Shaping a nanobody against ribosomal protein bL21

The surface our nanobody covered on bL21, a protein of the bacterial large ribosomal subunit, was a patch of beta strands and an adjoining loop. It mixed hydrophobic side chains with polar and charged ones.

The target was: MYAVFQSGGKQHRVSEGQTIRLEKLDIATGETIEFDQVLMIANGEEINIGAPLVDGGKIKAEIIAHGRGEKIKIVKFRRRKHYRKQQGHRQWFTDVKITGISA

The starting nanobody was: ELQLVESGGGLVQAGGSLTVSCAASGRIANILLMGWSRQAPGKERELVAGIFYYGITFYADSVKGRFTISRDNAKNTLYLQMNSLKPEDTAMYYCAAWARTGGTGYVTRNDAYWGQGTQVTVSG

Modelled complex:
């Protein structure tokens, strides 16, 4: 059984027991969350496809960890100064474990 | 009736690339999802890539980052670009479409339309 759901403007294909990385959620580790933006649920050969959302579709997950990604160097040029500046840029993330898929 | 015809399969060496195509004709209305499934001998079909009618795509973990699904609505043609091919990608690749069964948009496998398949064989 797997589902496709949308969170943070991104789609995720997940199975129960899978850990995935999402954009940061403001929920403490160890807490549970439900996602209701479910686009499809596949159970073996039976596929339930939303138009666009599966009615009553829910994905349960446990918050495993929060963190911040590695820095991404950004190169800037200033036209009058002719120098190169590097800046770090990081995005916060939340890892969740999928504990249930239902409709 | 909706008809799906695949083409572009063949023999390719590991690490190579291949594009398969699926021409759709006939009744195209009410399609919610199109995609590519593959089946190796003795294995179940695996839906490796899909594209919803509103343009969102998804991939199986086994192909994510290597395969790209796309659609040309003007030609009613679905594509699968396969890069960095591996011997385990060897399978019959089927184009599929899932149409609305009536009511509010639920579909089952029994409402799916399938092409005849195109063989992809990855050697090496």
């Amino acid at each position: 059984m797997y589902a496709v759901f949308q969170s943070g403007g991104k789609q995720h294909r997940v199975s129960e027991g899978q850990t995935i990385r999402l954009e940061k959620l403001d929920i403490a580790t160890g807490e549970t969350i439900e996602f209701d933006q479910v686009l499809m649920i596949a159970n073996g050969e039976e596929i339930n496809i939303g138009a666009p959302l599966v009615d009553g579709g829910k994905i349960k997950a446990e918050i495993i960890a929060h963190g911040r990604g590695e820095k991404i160097k950004i190169v800037k040029f200033r036209r009058r100064k002719h120098y190169r500046k590097q800046q770090g840029h990081r995005q916060w993330f939340t890892d969740v474990k999928i504990t249930g898929i239902s409709a | 009736e909706l008809q799906l015809v695949e083409s572009g399969g063949g023999l390719v060496q590991a690490g190579g690339s291949l594009t398969v195509s699926c021409a759709a004709s006939g009744r195209i209305a009410n399609i919610l999802l199109m995609g590519w499934s593959r089946q190796a001998p003795g294995k179940e079909r695996e839906l490796v890539a899909g594209i919803f009618y509103y343009g969102i795509t998804f991939y199986a973990d086994s192909v994510k980052g290597r395969f790209t699904i796309s659609r040309d609505n003007a030609k009613n043609t679905l594509y699968l670009q396969m890069n960095s091919l591996k011997p385990e990608d060897t399978a019959m690749y089927y184009c599929a479409a899932w149409a609305r069964t009536g009511g509010t948009g639920y579909v089952t496998r029994n409402d799916a339309y399938w092409g005849q398949g195109t063989q992809v064989t990855v050697s090496g």

Every structure and binding outcome here was computed, not measured. Numbering runs sequentially along each chain, without an antibody scheme. Each mutant was built from and compared with the working design, the best so far, which was initially the starting nanobody.

We began in CDR3 with Y106R, replacing a tyrosine that rested against the target's N48. Binding after the swap was predicted, tentatively, to be unchanged. The arginine kept that contact and formed a salt bridge with target E46, while binder R109 traded its salt bridge to target E45 for a backbone hydrogen bond. Perhaps those changes cancelled out.

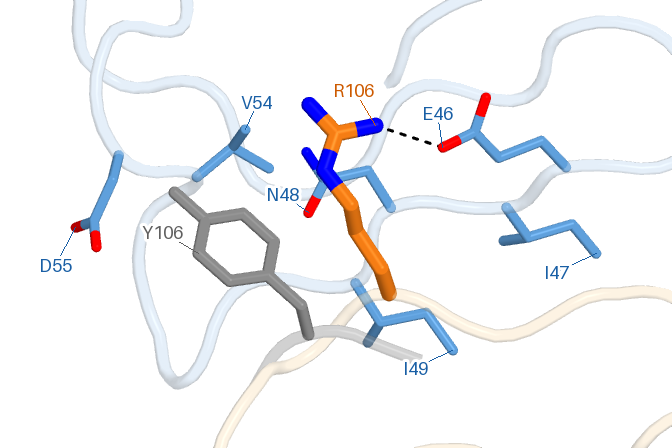
Y106R, with the old side chain gray, the new one orange, and target residues including E46 and N48 blue. In every panel, a dashed line is a polar contact in that particular model; the text goes by what most predictions agree on, which may be fewer bonds.

Y106I replaced the same tyrosine with a branched hydrocarbon. Here the swap kept predicted binding steady. Isoleucine touched target E46 and N48, so the ring seemed dispensable.

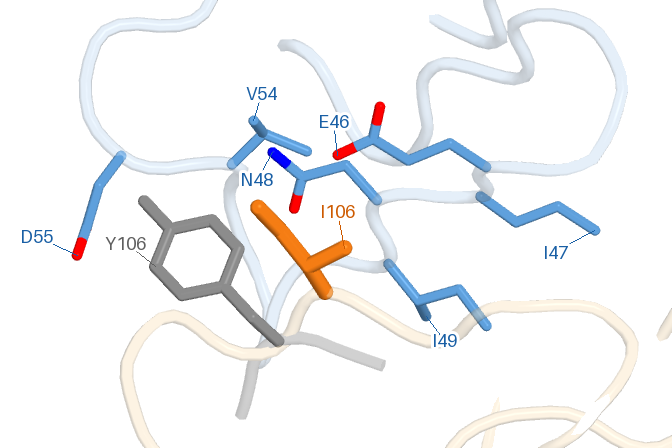
Y106I near target E46, N48 and I49.

L33I+F52Y changed CDR1 and CDR2 residues that both lay against target M40 and I49, with F52 also reaching target L39. The computed call was far worse. The mutant could not be placed reliably, suggesting that this hydrophobic patch tolerated the altered branching or the added hydroxyl poorly.

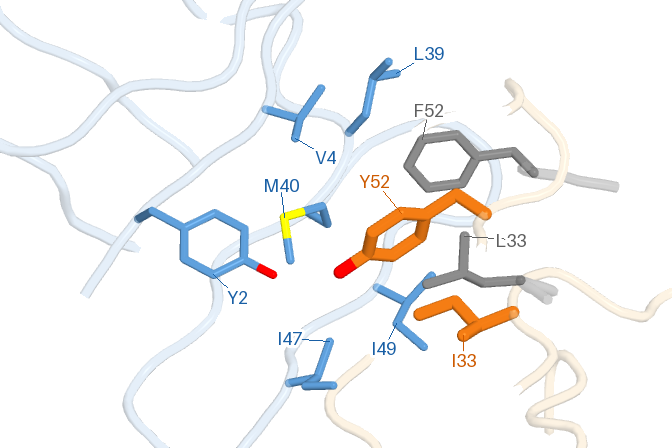
L33I+F52Y near target L39, M40 and I49.

Y106V put a small side chain in place of the tyrosine on target N48. According to the model, it likely had no effect on binding. Valine only grazed target N48 and I49, and binder R109 lost its salt bridge. Bulk at 106 again seemed unnecessary, and we stayed with the starting design.

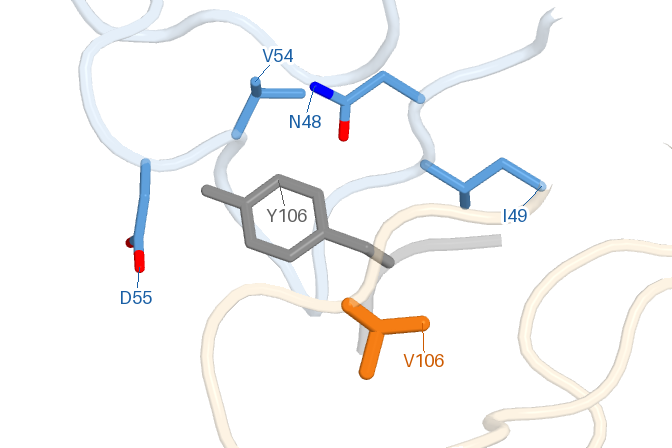
Y106V near target N48 and I49.

Y53R+Y54A removed the CDR2 tyrosines lying on the target's A51 and P52. Against the working design, the predicted outcome was a loss. Neither replacement held a lasting contact, so the rings probably supplied useful packing against that loop.

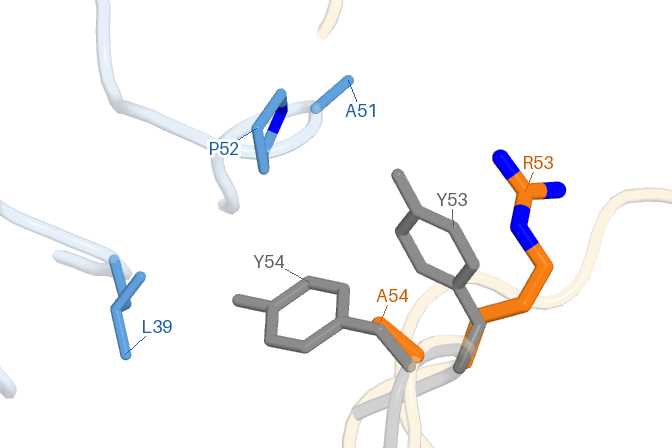
Y53R+Y54A near target L39, A51 and P52.

L33S+F52W returned to the pair covering target L39, M40 and I49. Modelled binding afterwards was sharply reduced. No dependable pose emerged. Serine may have left hydrophobic surface uncovered, or tryptophan may have crowded it.

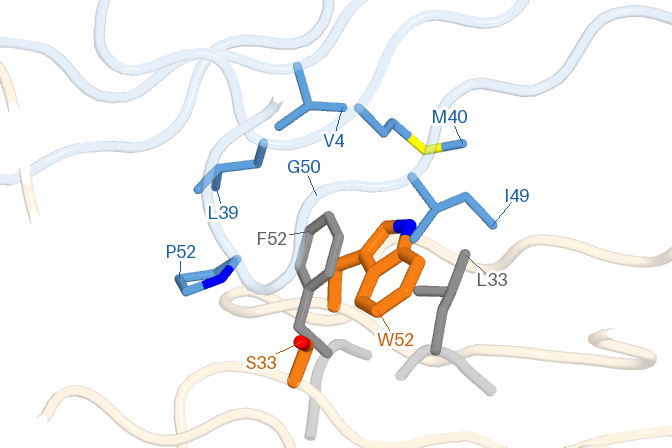
L33S+F52W near target L39, M40 and I49.

Y59R changed a CDR2 tyrosine that only brushed target R13. This swap lowered predicted binding. The arginine made similarly faint contact, so the contacts did not explain the drop.

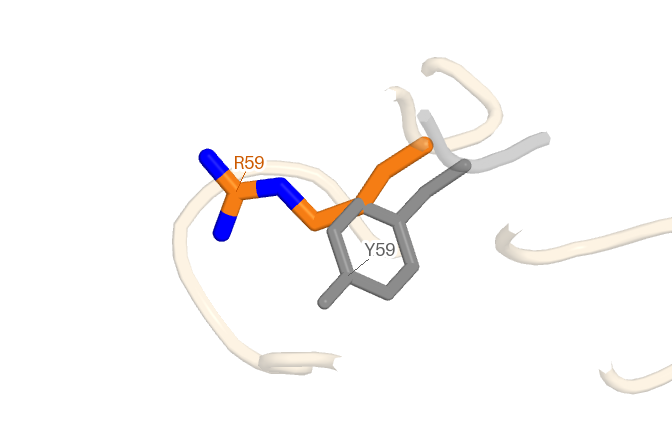
Y59R, with no target residue close enough to draw.

Y54W+V107W enlarged the tyrosine on target P52 and a CDR3 valine skimming target I47, N48 and I49. The prediction came out far worse. There was no trustworthy pose to inspect, though either tryptophan might have been too bulky.

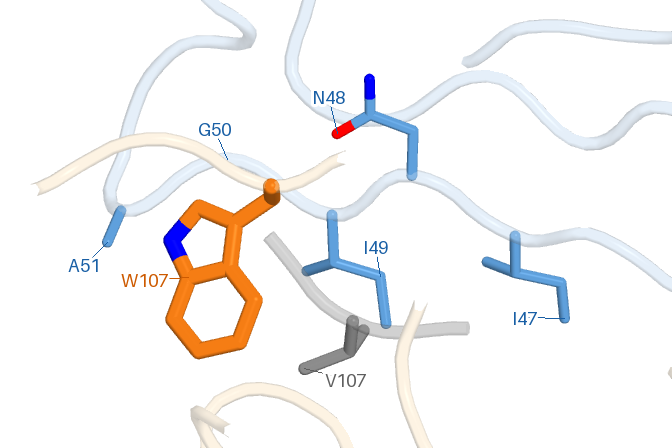
V107W laid onto the earlier design's pose, near target I47, N48 and I49.

L33N+R109Q replaced the leucine on target M40 and I49 and the arginine salt-bridged to target E45. By the model's account, this likely diminished binding greatly. The mutant found no convincing placement. A polar amide on hydrophobic surface, the missing charge, or both could have been responsible.

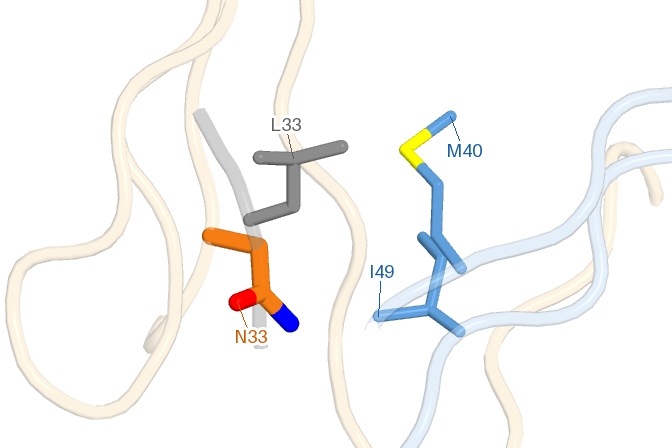
L33N laid onto the earlier design's pose, near target M40 and I49.

Y53I+T57N changed the tyrosine on target A51 and a threonine at the fringe of target Q11. Relative to the working design, the computed result was a loss. Binder N57 remained marginal, I53 held no stable contact, and L33 slipped off target M40. Losing the ring's packing was a plausible cause.

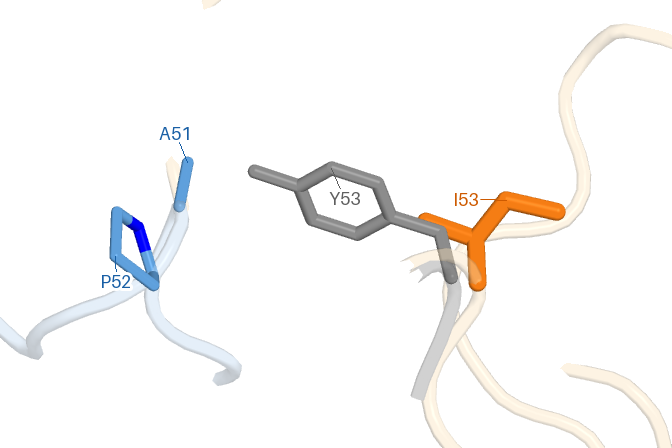
Y53I near target A51 and P52.

W98F+G105N altered a CDR3 tryptophan lying on target I47 and I49 and a glycine that scarcely met I49. Binding after these swaps was tentatively predicted to improve, and this became the working design. Phenylalanine kept the tryptophan's partners. Asparagine paired its backbone with that of target I49 and also hydrogen-bonded to that backbone through its side chain.

Elsewhere, binder Y106 gained a hydrogen bond to target N48 and binder R109 a backbone one to target E45, while binder L33 left target M40. A strand's exposed backbone offers hydrogen-bond partners, and CDR3 probably now used them better, although neither swap was tested alone.

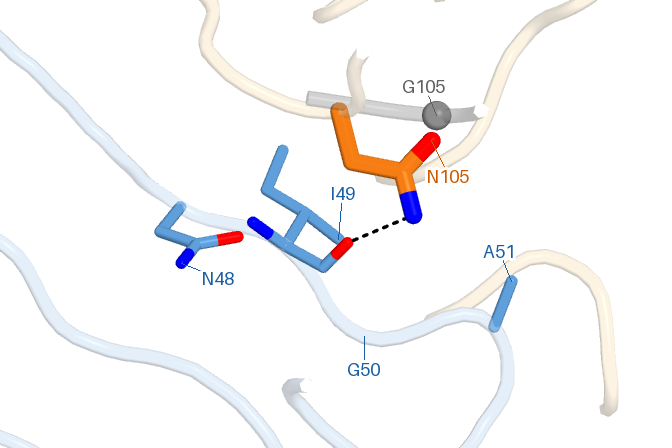
G105N near target N48, I49 and G50, with the old binder laid onto the new pose.

On this background, Y106V removed a tyrosine that both touched and hydrogen-bonded to target N48. Here the swap raised predicted binding, and it was kept. Valine gave up the hydrogen bond and settled against target E46 and N48. The same swap had been neutral earlier, so valine, which favors strand conformations, may have helped only once its neighbor was fastened to the target's backbone.

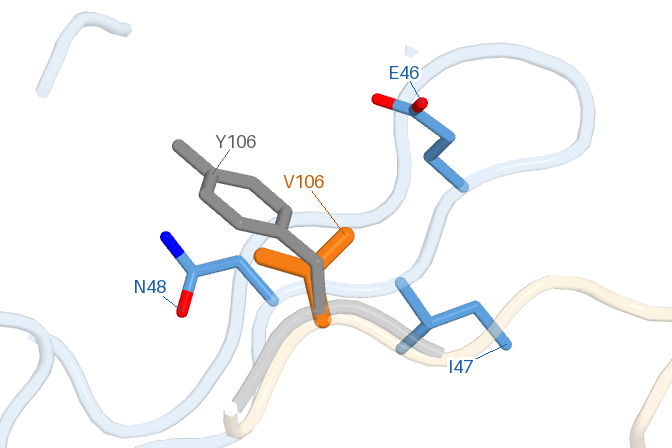
Y106V near target E46, I47 and N48.

R100I+V106K changed a CDR3 arginine that grazed target A51 and the new valine on target E46 and N48. The modelled verdict was worse. Isoleucine found no lasting partner, and lysine kept the valine's contacts without forming a salt bridge. Those contacts left the cause unclear.

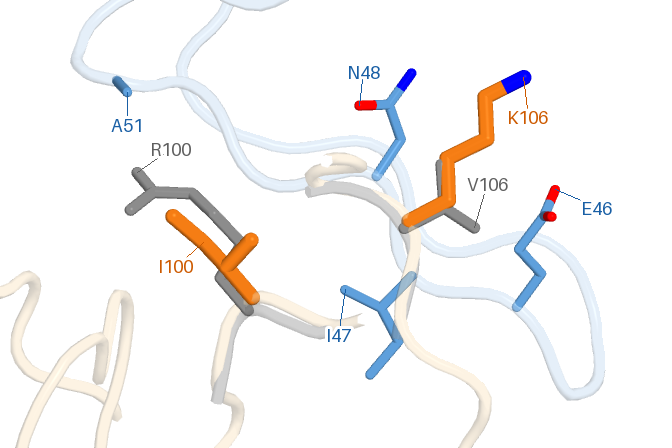
R100I+V106K near target E46, N48 and A51.

I56A+D111E trimmed a CDR2 isoleucine on target Q11 and lengthened a CDR3 aspartate with no consistent target contact. The model said this likely enhanced binding, and both swaps joined the working design. Alanine still touched Q11, glutamate stayed off the target, and binder K64 lost a hydrogen bond to Q11's backbone. Nothing in these contacts accounted for the gain.

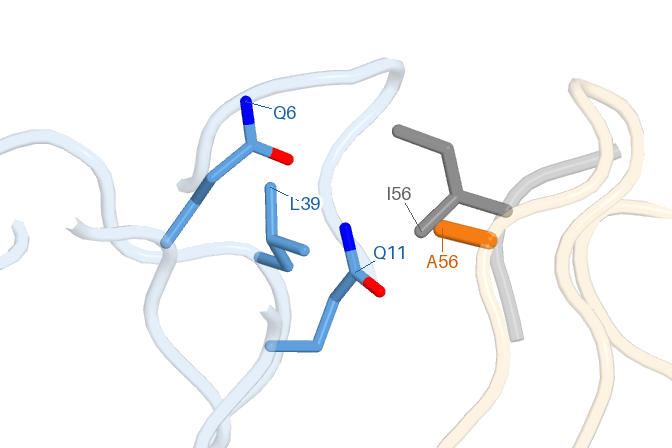
I56A near target Q6, Q11 and L39.

Y54N+N105R replaced the tyrosine on target P52, by now also hydrogen-bonded to that proline's backbone, and the asparagine bonded to target I49. Compared with the working design, the predicted outcome was a loss. Arginine kept the backbone pairing and salt-bridged to target D55, but the side-chain bond to I49 was gone, and binder N54 had no firm contact. The new charge pair apparently could not repay those losses.

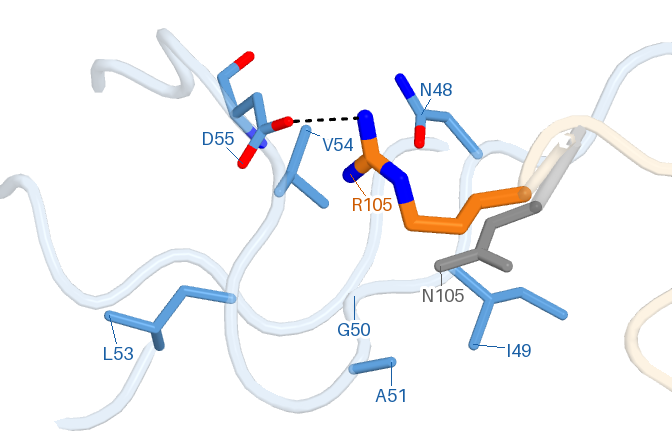
N105R near target I49 and D55.

Y54M+N105I put hydrophobic side chains at those same positions facing target P52 and I49. Computed binding afterwards was greatly reduced. Methionine only brushed target L39 and P52, while isoleucine kept the backbone pairing and leaned on I49 without a side-chain hydrogen bond. Binder Y53 also left target A51, and binder R109 lost its salt bridge, suggesting that the disturbance spread.

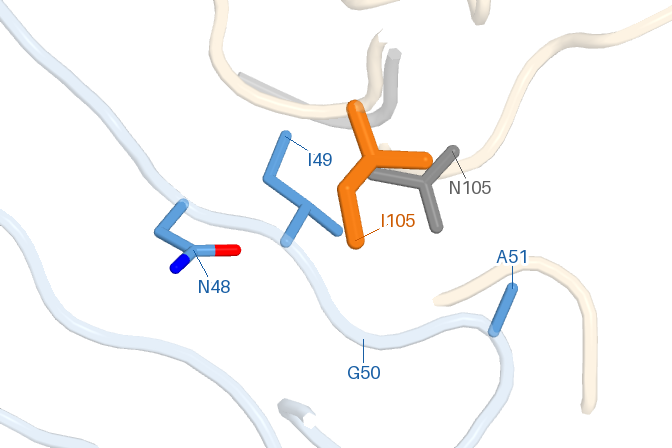
N105I near target N48, I49 and G50.

The best design overall carried I56A+W98F+G105N+Y106V+D111E. It was predicted to bind far better than the start, with a confidently modelled interface.

Its sequence was: ELQLVESGGGLVQAGGSLTVSCAASGRIANILLMGWSRQAPGKERELVAGIFYYGATFYADSVKGRFTISRDNAKNTLYLQMNSLKPEDTAMYYCAAFARTGGTNVVTRNEAYWGQGTQVTVSG

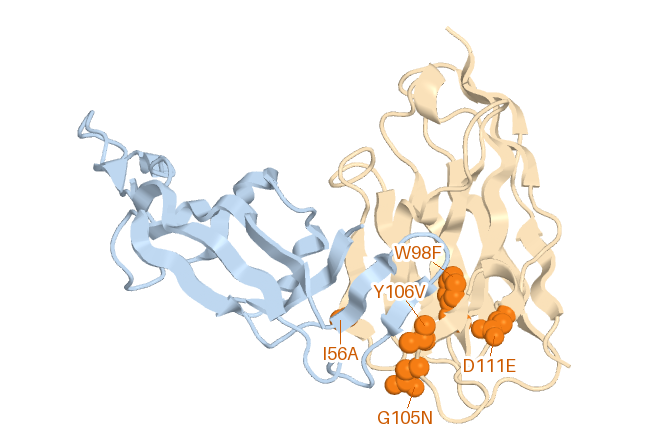
The final complex, with the target pale blue, the binder pale orange, and side chains that differ from the start as orange spheres.

So what did this target want? The predictions favored hydrophobic cover for its V4, L39, M40, I47 and I49, supplied by binder L32, L33, F52, F58 and F98, and tyrosines at binder 53 and 54 against its A51 and P52. They also favored CDR3 running alongside the target's strand, with binder N105, V107 and R109 pairing backbone to backbone with target I49, I47 and E45. Asparagine at 105 added a side-chain hydrogen bond, and in that setting compact valine suited 106. Binder R109 kept its salt bridge to target E45, binder D61 hydrogen-bonded to target Q18, and alanine sufficed at 56.

The predictions disfavored arginine at binder 59, along with mutants that disturbed L33 and F52, replaced Y53 or Y54, put tryptophan at 107, gave up N105 or R109, or combined R100I with V106K. Most of those swaps came in pairs, so the warnings apply more firmly to the combinations than to any single residue.